A histidine, set on a strand near a tryptophan and a phenylalanine, marked the binding site on the target, a DUF4738 domain-containing protein from Flavobacteriaceae. The starting design, a 65-residue minibinder, laid its second helix across these rings and paired its second strand with a target strand. All structures were computed rather than measured, so every effect on binding is a prediction.

Target sequence: MKNFLGVLFVIAVVCFSCDGRQTKKESLQKAVSEFNLKAVPIPTITHSPEAYTEIVTDTLIANIVKVHIKNYTLKDAQILVPTSVPGRQHYQRVFESEILITTATKNILHTHISAQHFRAIDSDPFWDHATLQHTWVNQELSSLEDITLDISFMNPLTSAFKLYRMSINAQGQQTLTRIEERS

Starting binder: QFEIEFDSSTSPEEVERRLREMMRRMFPDSGDPPSPDEQMRAKFEIIFAAMANGRNQRMRIRIDD

The two are predicted to dock like this:
């Protein structure tokens, strides 16, 4: 547990620092030379993630309740994100969650989570350009009688986030609470 | 098409190795792109925390590129 934060930092640093050599001057001179050889600039379009992505989690609570969560990218929904790089257009793919909670004998809940649903019930401009970030089981708060999920949304234009907590009882009744954090 | 899987028994070192491979596929090197965007970086931090603190849990990540 104590070292997971260091592992996350190392992964992030590796992704950020792969080109930190002292030869920046040579790279810049080469890039300028290549532009002069080309007559027509071509815009660069990028996506995050670059392709369909799904993250499936299966969690067993109290050896009885199975929580199946699929966090996945939509095919045709994306958010244009401002970039400081001239000629680059960057898109964030929209994620949603499919949630299935079952026991050996019963389907407790089958539902979907999307930023679009929250936009309909909350007037905050955050939702104008928001996507699900991730949905996961809060195992510390979960029990046989109360499955607790944490749900995070992100606005990629502002980098703001909103965190919600959903409690589901054995009859599939849901309670949704916004988790506020002020600093 | 690329896929990785972890469960609650997977060591932190192996989780890191498999996620690093996943990230290479999600963010192909183009010579100019900076780091992964903030949303994906924050998402991976959540994933690591959930796996590190979880029990009786399995996760599968798939990319269809």
């Amino acid at each position: 547990m104590k070292n997971f934060l260091g592992v996350l930092f190392v992964i992030a640093v590796v992704c950020f620092s792969c080109d930190g050599r002292q030869t920046k001057k040579e790279s810049l001179q080469k890039a300028v030379s290549e532009f002069n050889l080309k007559a027509v600039p071509i815009p660069t379009i990028t996506h995050s993630p670059e392709a369909y992505t799904e993250i499936v989690t299966d969690t067993l609570i109290a050896n009885i309740v199975k929580v199946h969560i699929k966090n996945y990218t939509l095919k045709d929904a994306q958010i244009l994100v401002p970039t400081s790089v001239p000629g680059r257009q960057h898109y964030q793919r929209v994620f949603e969650s499919e949630i299935l909670i079952t026991t050996a004998t019963k389907n407790i809940l089958h539902t979907h989570i999307s930023a679009q649903h929250f936009r309909a019930i909350d007037s905050d401009p955050f939702w104008d350009h928001a996507t699900l970030q991730h949905t996961w089981v809060n195992q510390e708060l979960s029990s046989l009688e109360d499955i607790t999920l944490d749900i995070s949304f992100m606005n990629p234009l502002t980098s703001a986030f909103k965190l919600y907590r959903m409690s589901i009882n054995a009859q599939g009744q849901q309670t949704l609470t916004r988790i506020e954090e002020r600093s | 098409q690329f896929e990785i899987e972890f469960d609650s028994s997977t060591s932190p070192e192996e989780v890191e190795r498999r996620l690093r491979e996943m990230m290479r596929r999600m963010f192909p090197d183009s010579g100019d792109p900076p780091s992964p965007d903030e949303q994906m970086r924050a998402k991976f931090e959540i994933i690591f925390a959930a796996m590190a603190n979880g029990r009786n849990q399995r996760m599968r990540i798939r990319i269809d590129d």

Each variant was made from the running best. Residues belong to the binder unless marked as the target's.

## Variant 1: M26I and I46R

Introducing M26I and I46R gave a decline in predicted binding. In the second helix, I46 had rested against target Q133, H134 and W136, whereas arginine found no lasting partner, suggesting that this patch preferred a compact hydrophobic group. I26, in the first helix, met target P49. The binder also shifted, and R60 lost its salt bridge to target E54, although neither replacement could be blamed alone.

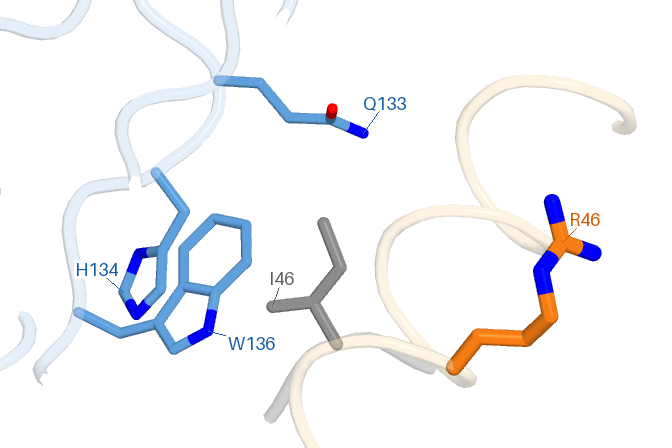
I46R beside target Q133, H134 and W136, with the old side chain gray, the new one orange and target residues blue. These views use one predicted model apiece and draw its polar contacts as dashes; some don't hold up in repeat predictions, and the text doesn't count them.

## Variant 2: F48V and M59L

Against the target, the F48V/M59L form was predicted to perform worse than the running best. M59, on the pairing strand, had packed against target I55, but the shorter, branched leucine only grazed target I55, V56 and T57. Helix position 48 made no sustained contact either way, so any effect there was probably indirect.

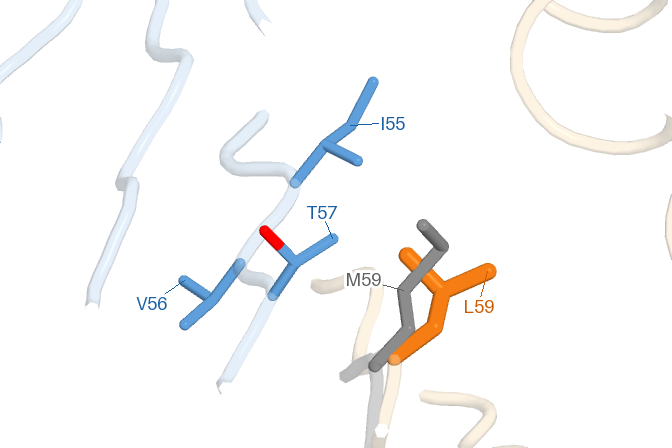
M59L beside target I55, V56 and T57.

## Variant 3: M26I and E38Q

The M26I/E38Q variant fell below the running best in modelled binding. Position 26 went from brushing target E50 and T53 to brushing only the former, while Q38, now uncharged in the second helix, just reached target S159. These marginal contacts did not explain the decline.

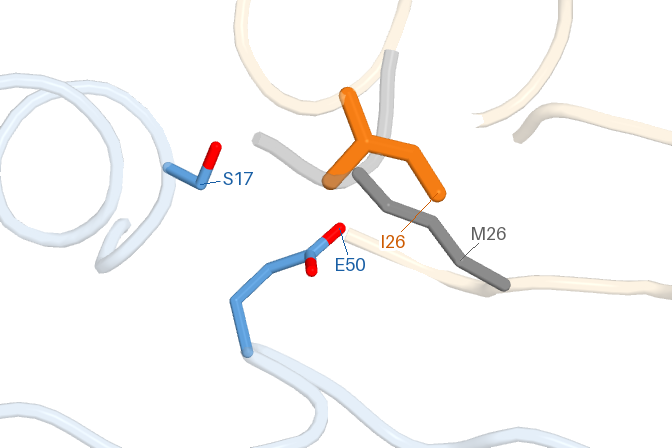
M26I near target S17 and E50, with the old binder laid onto the new pose.

## Variant 4: G31L and D37A

For G31L with D37A, the computed verdict was a large loss. Both positions lay in a loop. Alanine could not keep the hydrogen bond from D37 to target S48, and L31 only skimmed target T46 and R88. The missing bond, the loss of glycine's flexibility, or both may have been responsible.

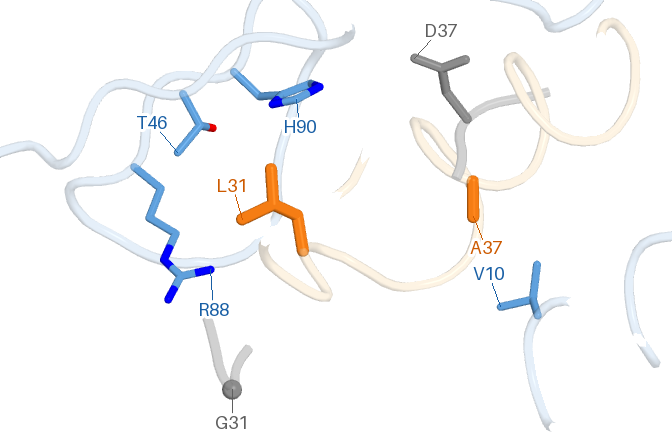
G31L and D37A near target T46, R88 and H90, with the old binder laid onto the new pose.

## Variant 5: K43L

After K43L, predicted affinity was about the same. In the second helix, K43 had leaned on target F95 and hydrogen-bonded to target H134 and the backbone of target Q133. Leucine simply packed against the histidine, which may have offset those losses. The lysine was retained.

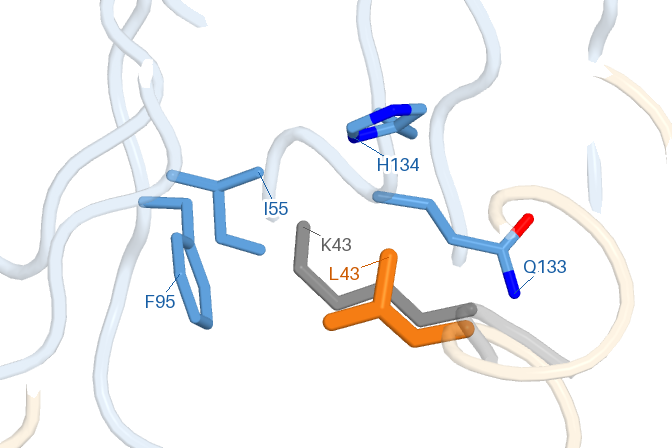
K43L among target I55, F95, Q133 and H134.

## Variant 6: E45P and D64N

For E45P with D64N, binding was expected to fall sharply. Near the binder's end, N64 kept the backbone hydrogen bond to target Y52 but no longer packed against it. Position 45 had no stable target contact, yet proline may have distorted the second helix: the binder moved, and Q39 parted from target M154 and P156.

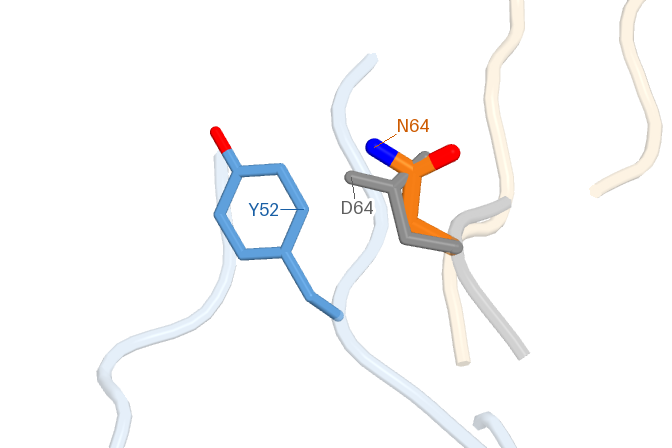
D64N beside target Y52.

## Variant 7: R41E and K43L

Introducing R41E and K43L produced no appreciable shift in predicted binding, and neither was kept. L43 again traded the lysine's hydrogen bonds for packing against target H134. Helix position 41 had no regular target partner with either charge, which may explain why the reversal was tolerated.

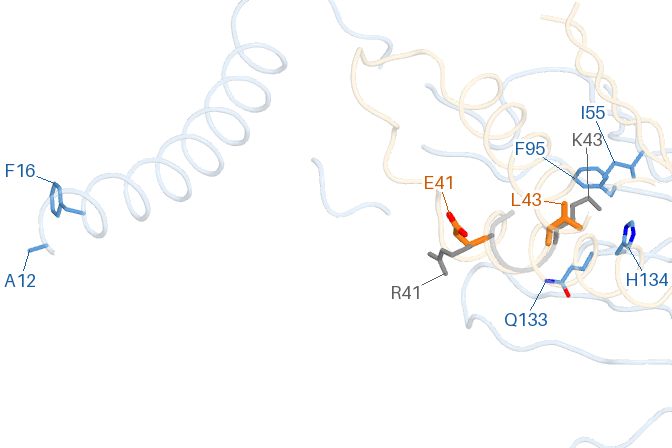
K43L and R41E, with target residues including I55, F95, Q133 and H134.

## Variant 8: D29G

Against the target, the D29G form was predicted to perform better than the running best, and took its place. Neither residue at this loop position engaged the target steadily. Elsewhere, M40 gained contact with target P49, and Q57 lost contact with target T57. Glycine may have let the loop settle more comfortably, but the contacts offered no clear explanation.

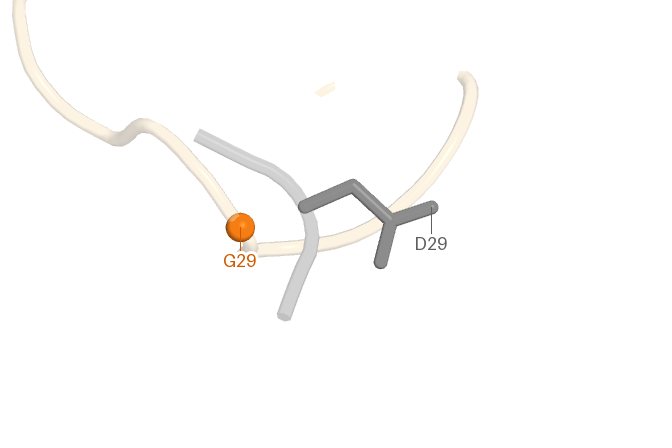
D29G, with no target residue close enough to be drawn.

## Variant 9: M26I

The M26I variant performed far worse than the running best in modelled binding. With G29 in place, M26 had packed against target P49 and formed a backbone hydrogen bond with target E50. Isoleucine merely grazed both, the binder shifted, and D37 lost its hydrogen bonds to target S48 and H90. A side chain branched close to the backbone apparently fitted poorly here.

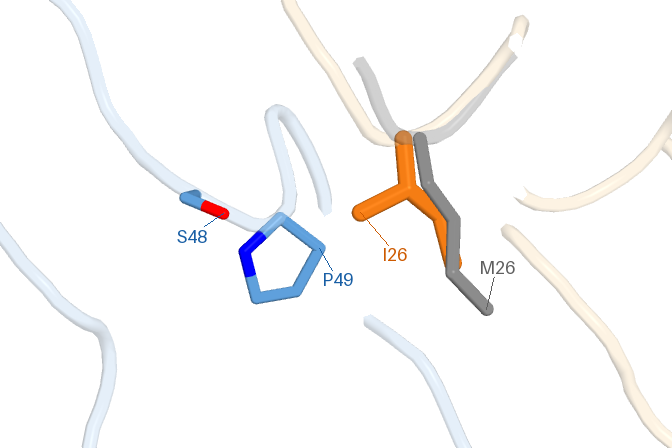
M26I near target S48 and P49, with the old binder laid onto the new pose.

## Variant 10: K43E

For K43E, the computed verdict was a large loss. Lysine had contacted target F95 and donated a hydrogen bond to the backbone of target Q133. Glutamate instead lay against target F161 in a shifted pose. Since leucine had been tolerated, the negative charge was a likelier cause than the missing hydrogen bond alone.

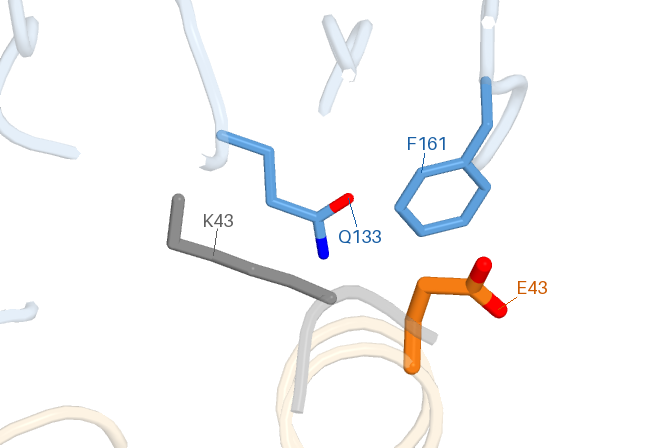
K43E near target Q133 and F161, with the old binder laid onto the new pose.

## Variant 11: M26I and I47L

After M26I and I47L, predicted affinity was much lower. I26 still met target P49, but the backbone bond to target E50 disappeared and the binder moved. In the second helix, L47 kept contact with target H134 and added target I55. M26I alone had caused a large drop, so the leucine's contribution remained unclear.

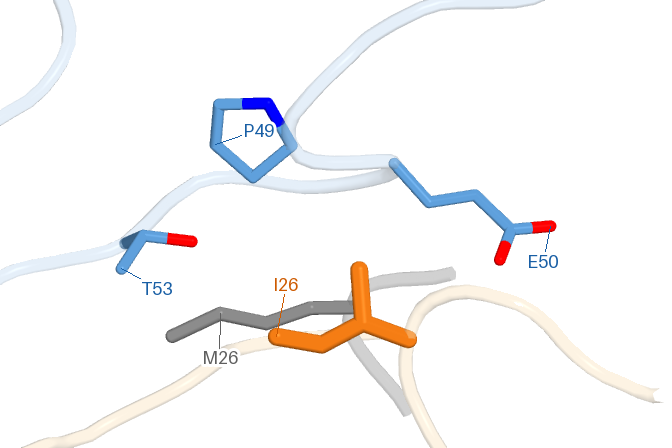
M26I beside target P49, E50 and T53.

## Variant 12: Q39L and A50Q

For Q39L with A50Q, binding was expected to rise, and both second-helix replacements joined D29G in the running best. Q39 had contacted target M154 and P156, hydrogen-bonding to the proline's backbone. L39 instead nestled among target Q92, Q133 and M154, with its own backbone bonded to target Q133. Position 50 exchanged packing against target W136 for a hydrogen bond to target H134. Better nonpolar burial, the new polar contacts, or both could have accounted for the gain.

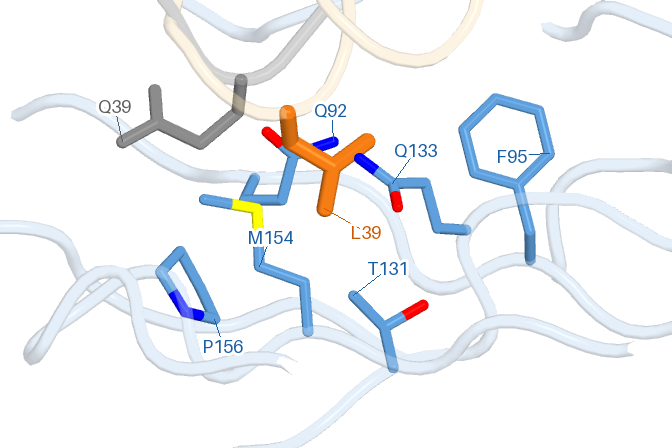
Q39L among target residues including Q92, Q133, M154 and P156.

## Variant 13: G54Q and R62N

Introducing G54Q and R62N brought a steep decline in predicted binding. On the pairing strand, N62 preserved the backbone bond and packing with target E54 but, being neutral, lost the salt bridge. Loop position 54 only brushed target Q139 before and after. The binder shifted, and Q57 switched its hydrogen bond from target Q139 to target T59. Either the lost charge pair or a stiffer loop may have contributed.

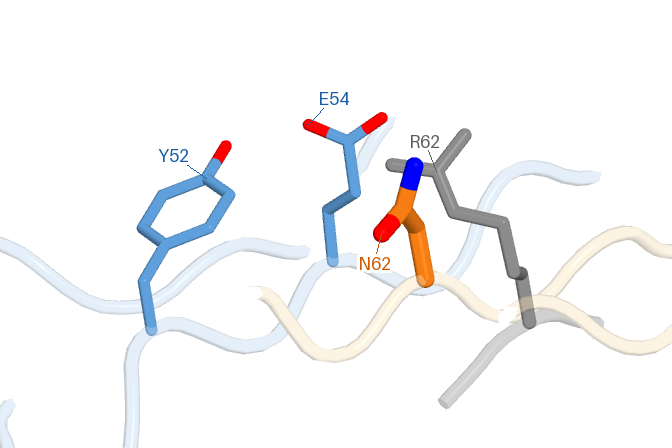
R62N beside target Y52 and E54.

## Variant 14: S35N and K43L

Against the target, the S35N/K43L form was predicted to perform worse than the running best. K43 had by then packed against target I55, F95 and H134 as well as making hydrogen bonds. Leucine offered only packing against target Q133 and H134, and I47 lost its contacts. The lysine may have mattered more in this setting, although S35N, in a loop without lasting target contact, could not be excluded.

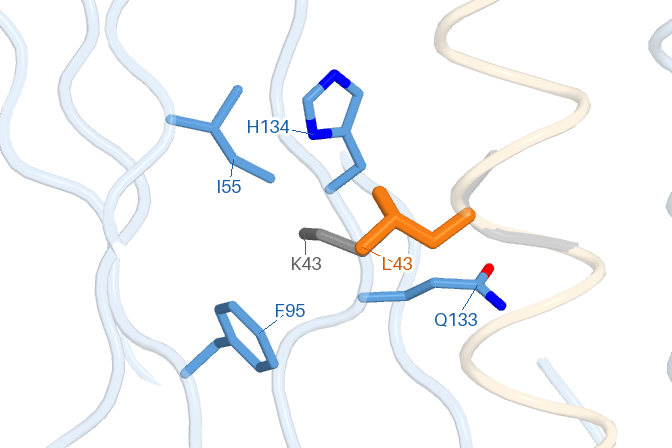
K43L among target I55, F95, Q133 and H134, with the old binder laid onto the new pose.

## Variant 15: P28A and P33V

The P28A/P33V variant fell short of the running best in modelled binding. Alanine gave up the packing of P28 against target E50, while position 33 had no consistent contact in either form. K43 also disengaged from target H134. Removing these prolines may have loosened the loop.

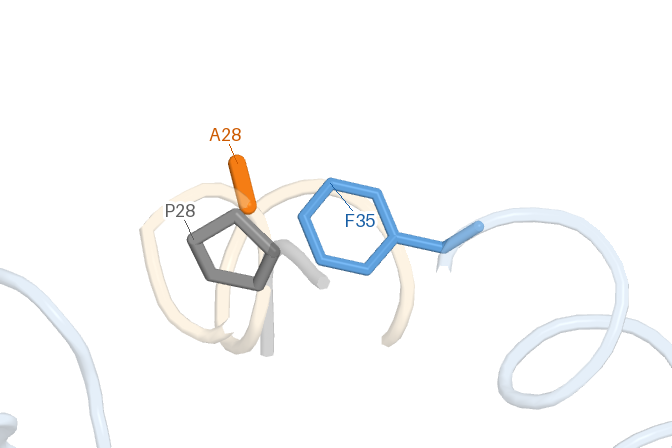
P28A with target F35, the old binder laid onto the new pose.

## What the predictions favored

The best design overall was variant 12, which carried D29G, Q39L and A50Q. It was predicted to bind far better than the starting design, with a confidently modelled interface.

Final binder: QFEIEFDSSTSPEEVERRLREMMRRMFPGSGDPPSPDELMRAKFEIIFAQMANGRNQRMRIRIDD

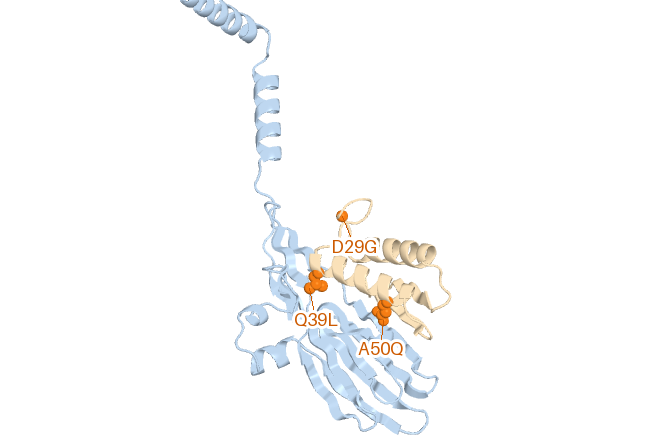
The final complex, with the target pale blue, the binder pale orange and side chains that differ from the start as orange spheres.

Along the second helix, the predictions favored hydrophobic side chains at 46 and 47 against target H134 and its neighbors, and lysine at 43, although leucine there was tolerated early on. Leucine at 39 near target M154 and glutamine at 50 bonded to target H134 were favored as a pair. The pairing strand and its flanking residues held the target through backbone hydrogen bonds, and fared best with methionine at 59 against target I55 and arginines at 60 and 62 beside target E54.

Near target S48 to E50, the preferred arrangement combined flexible methionine at 26, proline at 28, glycine at 29 and a hydrogen-bonding aspartate at 37. The clearest choices to avoid were isoleucine at 26 and glutamate at 43. Paired replacements also argued, less directly, against arginine at 46, proline within the second helix, loss of the positive charge at 62, and replacing the loop glycines or prolines.